Scientist: The target is 50S ribosomal protein L15 from an Acidobacteriota bacterium, possibly just one domain of it: MPLHRRLPKRGFNNKFRIEYTEVNLDQLDKLSASEIGLKELVDSGLIHSEAERVKVLARGRLSTAKTIQAQAFSQSAVRKIEESGGKAIIVGKE

The starting binder is a nanobody: QVQLQESGGGLVQAGGSLRLSCAAAGRTDSIAYMGWFRQAPGKEREFVGTMYLRNGDTYYADSVKGRFIISRDNAKNTVYLQMNSLKPEDTAVYYCAAYVFDDYTGFLAPYWGQGTQVTVSS

The two are predicted to dock like this:
């Protein structure tokens, strides 16, 4: 079979890529808190420390309104958070 | 793809007020959030506040809540930071940020302005 040529092109250029810990809405839905920041994410075990950068992704849904603070959100996550009556709040760690 | 230009910084006495402006150019229709950060000498850049441009909702760091107000013009291409009751500890370079959906990564990522100096004297 000849076809390693069909593999994605490899790049060397990700030296400055920001690494995020991914958190999905179904994981957040399990939390009782209505206001979720880095402290709440650490206390729940979803992230290891408040030094982490967090991006919120759209798997699942929120059954209650939550105010969620993170460094990044997918567009779908913002929409679903709003549909449940909550707020997606961008906070920085730059 | 998005360029930000801050203005309005300067020297002000404690208790005074300043209004910063951030004008956005380029692909401004894709900006979802705009916000303000600041960096004092020798410190890490610190979050000040953000506005969700779709509905105007704002959120502020505890250190500025009640004193700073983010607003925007009707075109949504310019946001402002009204800074009231200024304290010497508010002295910093203030940066505007615009959060834009990144089609490659699927999440919102910031573009930064060059910063404007605010100095609050006692």

Numbering runs sequentially along each chain, with no antibody scheme. Where does the nanobody sit?

Colleague: It covers a target strand carrying Ala88, Ile89 and Ile90, the tail beyond it, and a neighbouring helix bearing Gln75, Val78 and Glu82. All three binder CDR loops take part, and framework residues meet the tail. Every structure and binding outcome here is computed, not measured. Each trial changes the baseline, meaning the best design so far, and is compared with it.

Scientist: Trial 1 is Arg54Gln, in the binder's CDR2. What happens?

Colleague: The variant is predicted to bind worse. Arg54 forms a salt bridge with the target's Glu82, and with glutamine the model finds no reliable placement for the binder. Glutamine can hydrogen bond but is neutral, so the positive charge probably matters. Arg54 stays.

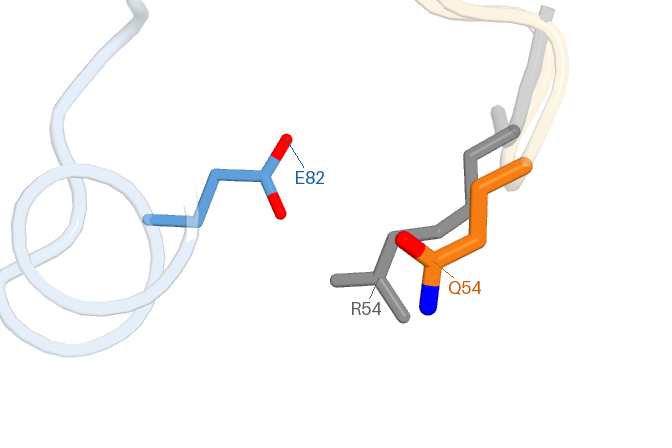
Arg54Gln beside the target's Glu82, with the old side chain in gray, the new one in orange and target residues in blue. Dashes in these pictures mark polar contacts in a single prediction; the text follows the consensus of the predictions, so the two can differ.

Scientist: What about Phe107Met, in CDR3, for trial 2?

Colleague: Predicted affinity rises, and this becomes the baseline. Phenylalanine rests against the target's Lys55, while methionine also reaches Leu57, Ala72, Phe73 and Ser74. A flexible hydrophobic chain may follow this surface more closely than a rigid ring. The gain comes despite the binder's Tyr33 losing its packing against the target's Ala88.

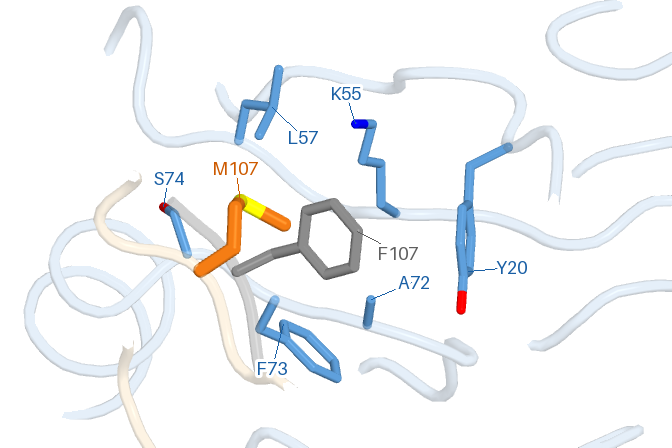
Phe107Met among the target's Tyr20, Lys55, Leu57, Ala72, Phe73 and Ser74.

Scientist: Trial 3 is Val100Thr, also in CDR3.

Colleague: Predicted affinity is essentially unchanged. Neither valine nor the similarly shaped, more polar threonine keeps a steady contact with the target. The binder's Tyr33 regains its packing against the target's Ala88, without evident benefit. The baseline keeps valine.

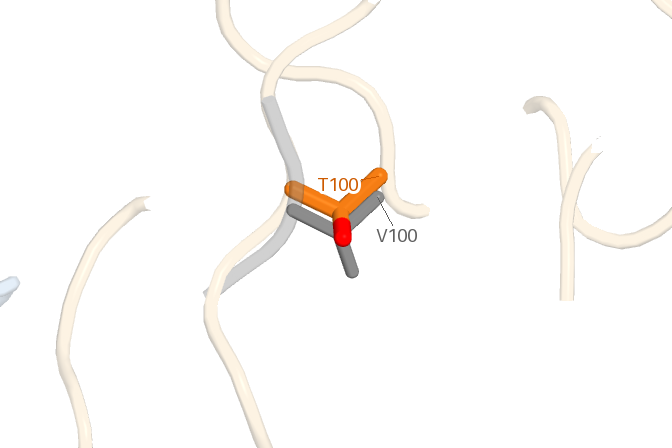
Val100Thr, with no target residue near enough to be drawn.

Scientist: How does Thr50Trp in CDR2 fare in trial 4?

Colleague: It is expected to reduce affinity sharply. Thr50 lies against the target's Ile90 and hydrogen bonds to its backbone, whereas the tryptophan variant has no dependable pose. So large a ring probably cannot fit this close to the strand. Threonine remains.

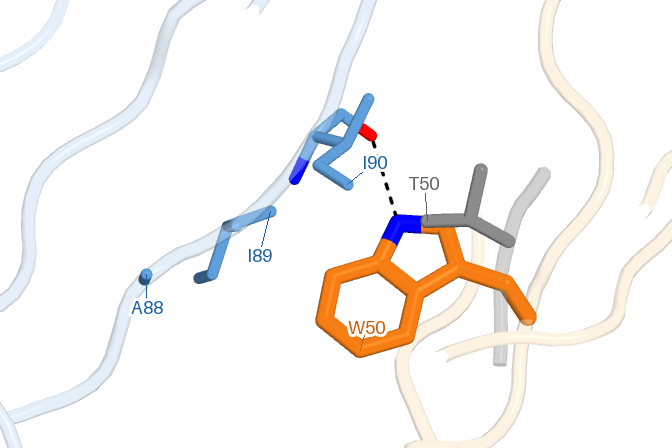
Thr50Trp by the target's Ala88, Ile89 and Ile90.

Scientist: Trial 5 pairs Tyr33Phe in CDR1 with Gly106Phe in CDR3.

Colleague: That pair is predicted to bind worse, and neither change is kept. Tyr33 hydrogen bonds to the backbone of the target's Ala88 and touches Ile90. Phe33 contacts both, but lacks the hydroxyl for that bond. Phe106 preserves glycine's backbone hydrogen bond with the target's Gln75, while framework Arg45 loses contact with the target's Glu94. The missing hydroxyl is a plausible cause, but either change could be responsible.

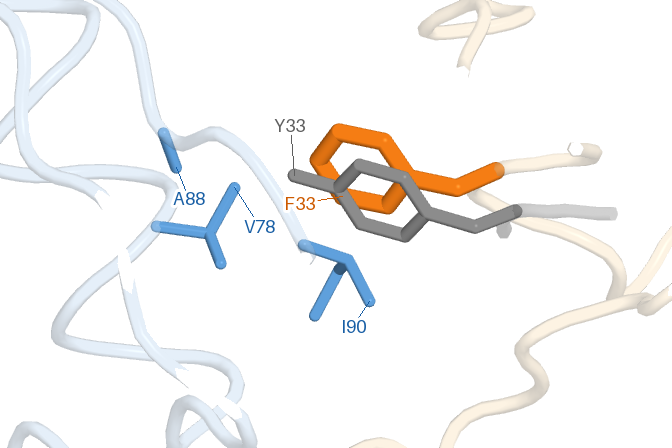
Tyr33Phe near the target's Val78, Ala88 and Ile90.

Scientist: And Tyr52Leu, in CDR2, for trial 6?

Colleague: Predicted affinity falls steeply, so the change is dropped. Tyr52 leans on the target's Glu82 and hydrogen bonds to it. With leucine, the binder's position becomes uncertain. A shorter, purely hydrophobic side chain has nothing to donate to a carboxylate, which may explain the loss.

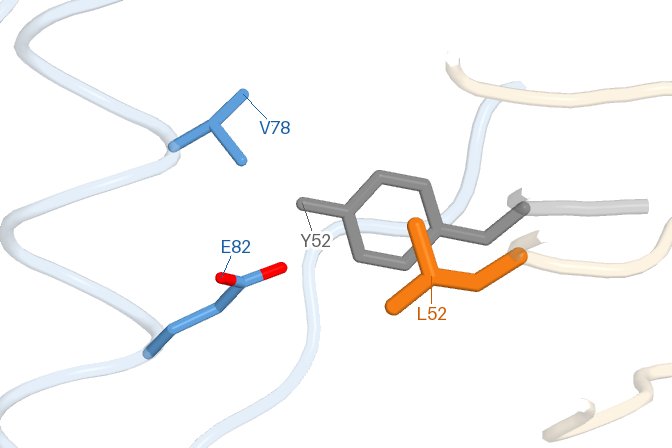
Tyr52Leu facing the target's Val78 and Glu82.

Scientist: Trial 7 puts Tyr52Glu at the same position.

Colleague: It is predicted to bind much worse, and tyrosine stays. No credible pose emerges. Glutamate replaces a hydrogen bond donor with a negative charge beside the target's Glu82, so repulsion is likely. Polarity alone does not seem to be enough here.

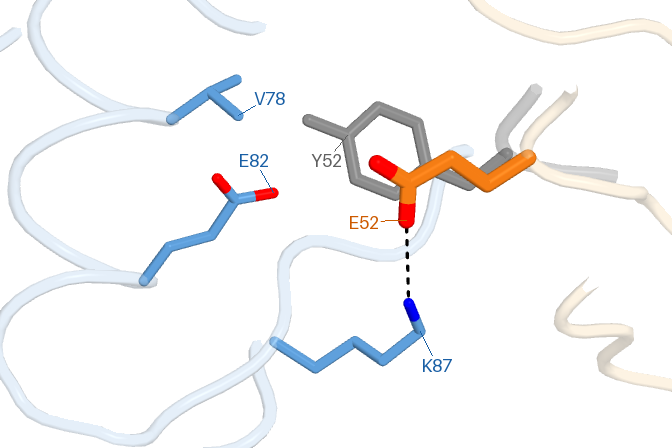
Tyr52Glu with the target's Val78, Glu82 and Lys87.

Scientist: What does Tyr33Lys do in trial 8?

Colleague: It is expected to reduce affinity greatly and is set aside. The model cannot place this variant with confidence. Lysine can donate hydrogen bonds, as tyrosine does to the backbone of the target's Ala88, but it offers no ring to cover Ile90. Burying a charge against that hydrophobic residue is probably costly too.

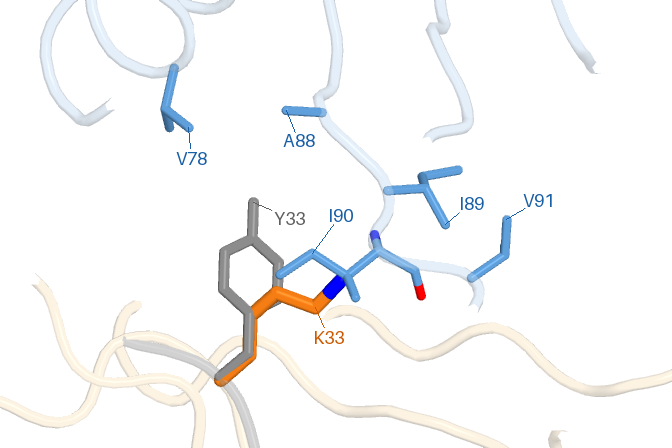
Tyr33Lys, laid onto the earlier design's pose, near the target's Val78 and Ala88 through Val91.

Scientist: Trial 9 combines Arg54Glu with Met107His.

Colleague: Predicted affinity falls a long way, and both changes are discarded. The complex has no settled arrangement. Glu54 would put a like charge where arginine pairs with the target's Glu82. His107 would put a rigid, polar ring where methionine spreads over the patch around the target's Leu57 and Phe73. Both look unfavorable, and their effects cannot be separated.

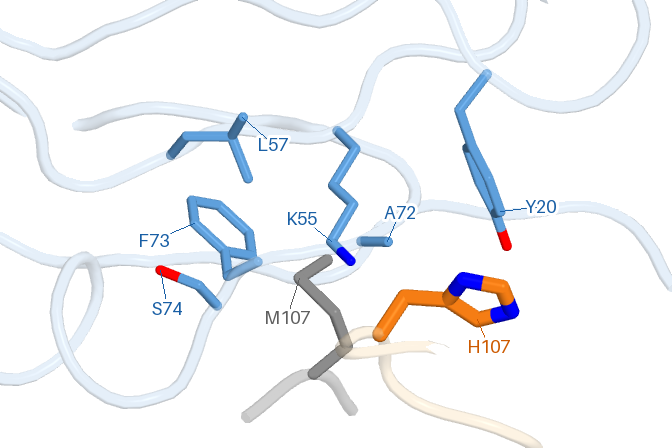
Met107His among the target's Tyr20, Lys55, Leu57, Ala72, Phe73 and Ser74.

Scientist: Trial 10 is Phe101Leu, in CDR3.

Colleague: This design is predicted to bind much better and becomes the baseline. Phe101 touches the target's Ser74, Gln75 and Val78, while leucine keeps only Gln75. Elsewhere, the binder's Tyr52 picks up Val78, and its Leu108 exchanges packing on Ile90 for packing on Gln75. The smaller side chain may let its neighbours settle against the helix, though the contacts do not fully explain so large a gain.

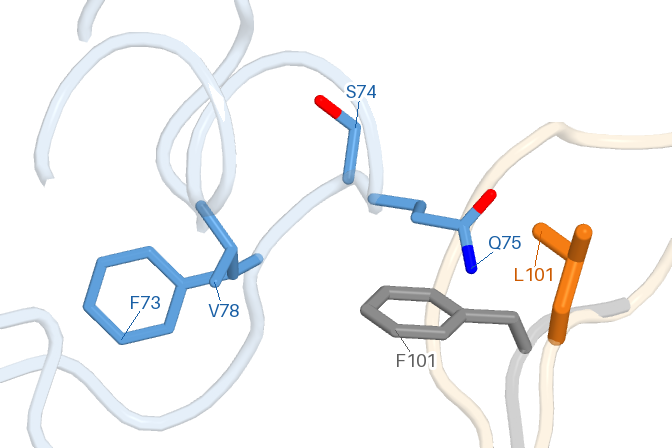
Phe101Leu beside the target's Phe73, Ser74, Gln75 and Val78.

Scientist: How about Gly106His for trial 11?

Colleague: Predicted affinity falls, so glycine stays. The backbone hydrogen bond with the target's Gln75 survives, and histidine adds no contact. The contacts leave the loss unexplained, but glycine may allow a loop shape that other residues adopt less easily.

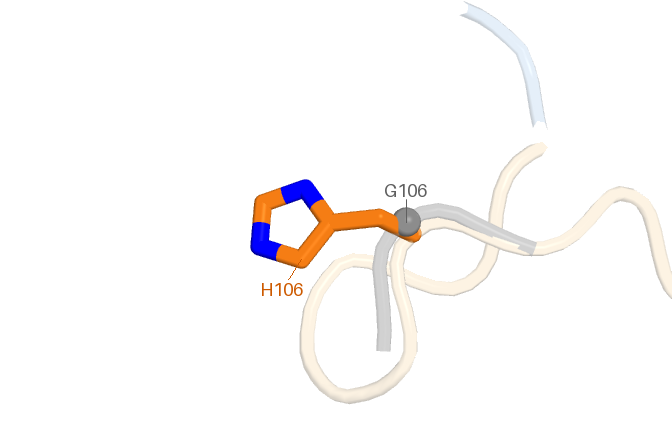
Gly106His, with no target residue within drawing range.

Scientist: Trial 12 makes Tyr33Leu together with Tyr59Phe in CDR2.

Colleague: Together they are expected to reduce affinity severely, and neither carries forward. No trustworthy pose is found. Leu33 cannot make tyrosine's hydrogen bond to the backbone of the target's Ala88. Tyr59 lies across the target's Gln69, Ile89 and Val91 and hydrogen bonds to Gln69; phenylalanine retains the ring but not the hydroxyl. How much each loss matters is unresolved.

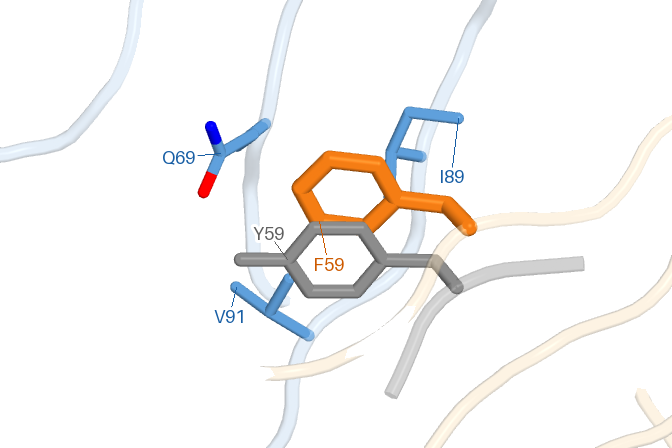
Tyr59Phe near the target's Gln69, Ile89 and Val91.

Scientist: What comes of Tyr99Ile, in CDR3, in trial 13?

Colleague: The variant is predicted to bind far worse. Tyr99 presses on the target's Ile90, and with isoleucine the binding arrangement is no longer well defined. Isoleucine is hydrophobic but shorter and branched, so the ring's reach or flat shape probably counts. Tyr99 is retained.

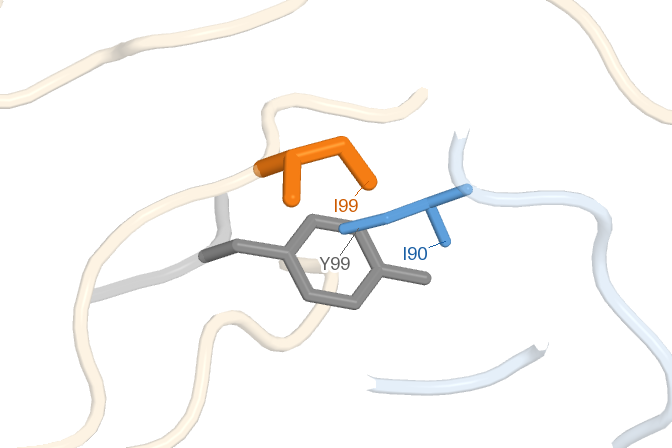
Tyr99Ile next to the target's Ile90.

Scientist: Trial 14 is Gly106Leu.

Colleague: Predicted affinity falls markedly, and the baseline stands. The backbone bond to the target's Gln75 persists, but the binder's Tyr52 loses Val78 and its Leu108 loses Gln75. These are the contacts that arrive with Phe101Leu. As with histidine, a side chain here may disturb the loop while offering the target nothing.

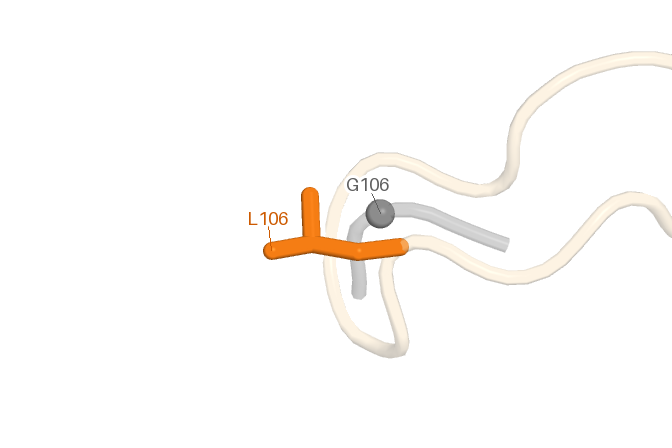
Gly106Leu, with no target residue close enough to show.

Scientist: Trial 15 repeats Val100Thr, now with Leu101 beside it.

Colleague: Predicted affinity stays about level. Threonine now hydrogen bonds to Arg10 in a target loop, where valine has no lasting contact. The new bond may merely replace bonds to water. Valine stays in the baseline.

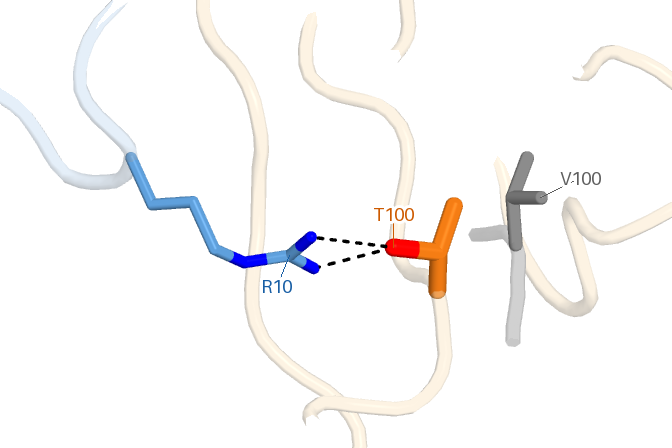
Val100Thr beside the target's Arg10.

Scientist: And trial 16, with Tyr33Thr and Thr50Tyr?

Colleague: That exchange is predicted to bind much worse and is not kept. The model gives no convincing placement. In the baseline, Tyr33 and Thr50 hydrogen bond to the target backbone at Ala88 and Ile90, respectively. Threonine may be too short at 33 and tyrosine too bulky at 50, although the trial isolates neither effect.

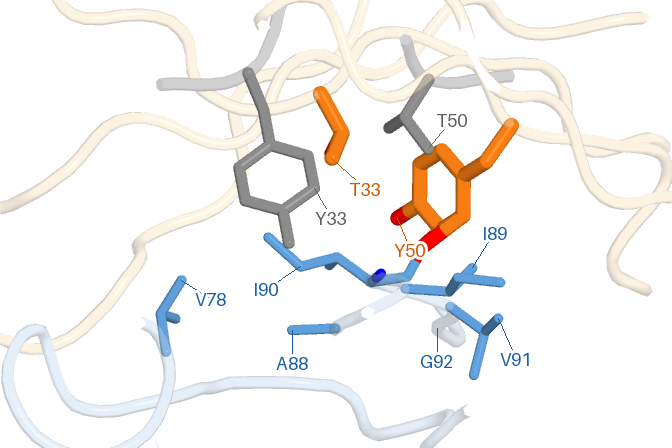
Thr50Tyr and Tyr33Thr near the target's Val78 and Ala88 through Gly92.

Scientist: Trial 17 is Tyr33Pro.

Colleague: It is expected to reduce affinity heavily, so Tyr33 remains. The pose is unreliable. Proline supplies neither the hydroxyl that reaches the target's Ala88 nor the aromatic ring that covers Ile90, and it may distort CDR1 as well.

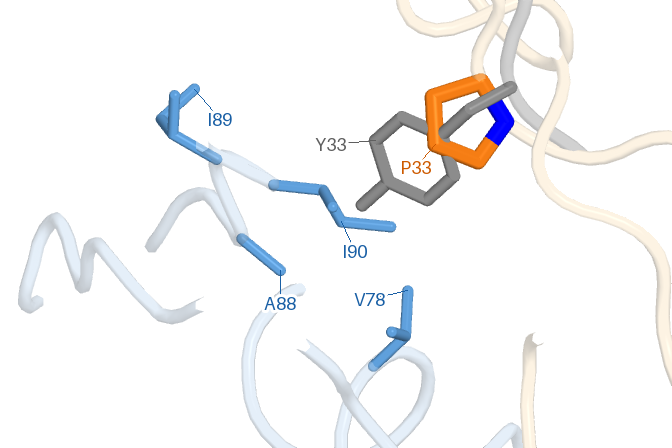
Tyr33Pro near the target's Val78, Ala88, Ile89 and Ile90.

Scientist: Trial 18 joins Tyr52Arg with Val100Thr. What is the result?

Colleague: Predicted affinity rises, and both changes enter the baseline. Arg52 trades tyrosine's hydrogen bond to the target's Glu82, and its packing on Val78 and Glu82, for a salt bridge with Glu82. Thr100 bonds to the target's Arg10 through both side chain and backbone. Because Val100Thr alone makes little difference on the same baseline, arginine is the likelier contributor, though the two could cooperate. Tyrosine and arginine can both donate hydrogen bonds to Glu82, which leucine and charged glutamate cannot.

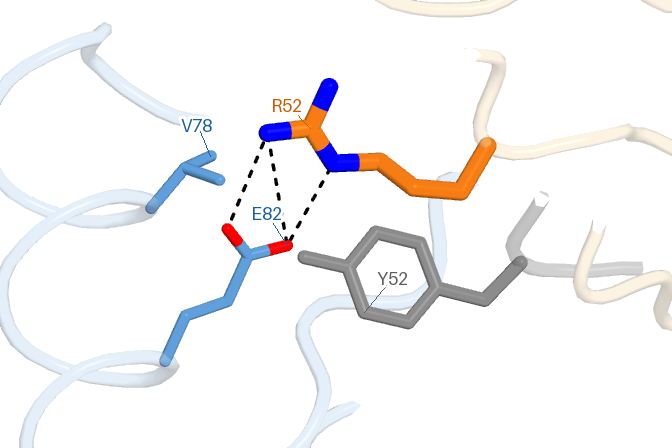
Tyr52Arg facing the target's Val78 and Glu82.

Scientist: Trial 19 is Asp57Ser, in CDR2.

Colleague: It is predicted to bind worse, so aspartate stays. Asp57 forms a salt bridge with the target's Lys87, while serine holds no steady contact. Framework Arg45 also loses the target's Glu94. Removing the charge pair is the most direct explanation.

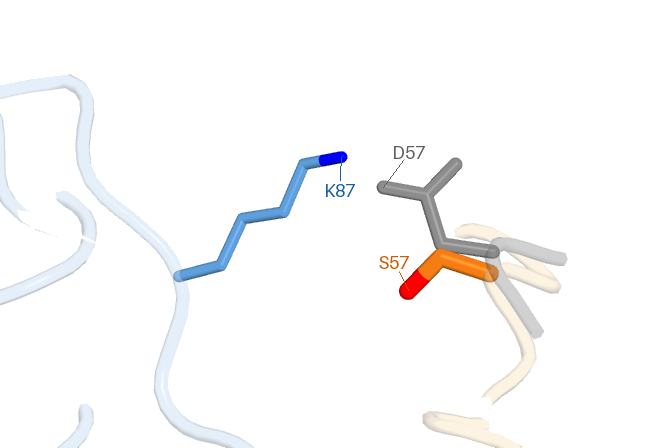
Asp57Ser beside the target's Lys87.

Scientist: Which design comes out best overall?

Colleague: The one from trial 18, carrying Tyr52Arg, Val100Thr, Phe101Leu and Phe107Met. It is predicted to bind far better than the start, with a confidently modelled interface.

Its sequence is: QVQLQESGGGLVQAGGSLRLSCAAAGRTDSIAYMGWFRQAPGKEREFVGTMRLRNGDTYYADSVKGRFIISRDNAKNTVYLQMNSLKPEDTAVYYCAAYTLDDYTGMLAPYWGQGTQVTVSS

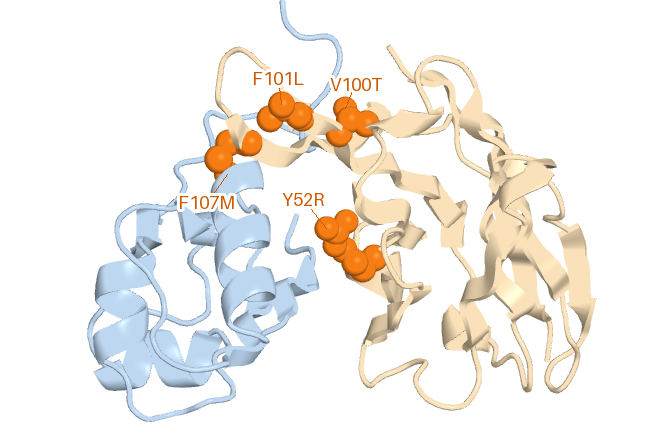
The final complex, with the target in pale blue, the binder in pale orange and side chains that differ from the start as orange spheres.

Scientist: So what does this target want from a binder?

Colleague: The predictions favor aromatic cover for the target's strand. The binder's Tyr33 and Tyr99 meet Ile90, with Tyr33 also bonding to the Ala88 backbone. Tyr59 spans Gln69, Ile89 and Val91, though it is never changed alone. Framework Phe37, Phe47 and Arg45 meet the tail but are untested. Binder position 50 seems to need a small residue such as threonine, even though it has no steady contact in the final model.

In CDR2, they favor complementary charges: Arg52 and Arg54 against the target's Glu82, and Asp57 against its Lys87. In CDR3, they favor aliphatic side chains over phenylalanine at two positions, with Leu101 against the target's Gln75 and Met107 on the patch around Leu57 and Phe73. Gly106 and Leu108 supply backbone bonds to the target's Gln75 and Phe73, while position 100 accepts valine or threonine.

The predictions argue against acidic residues facing Glu82, bulky rings at binder position 50, replacing Gly106, and giving up the tyrosines at 33 and 99.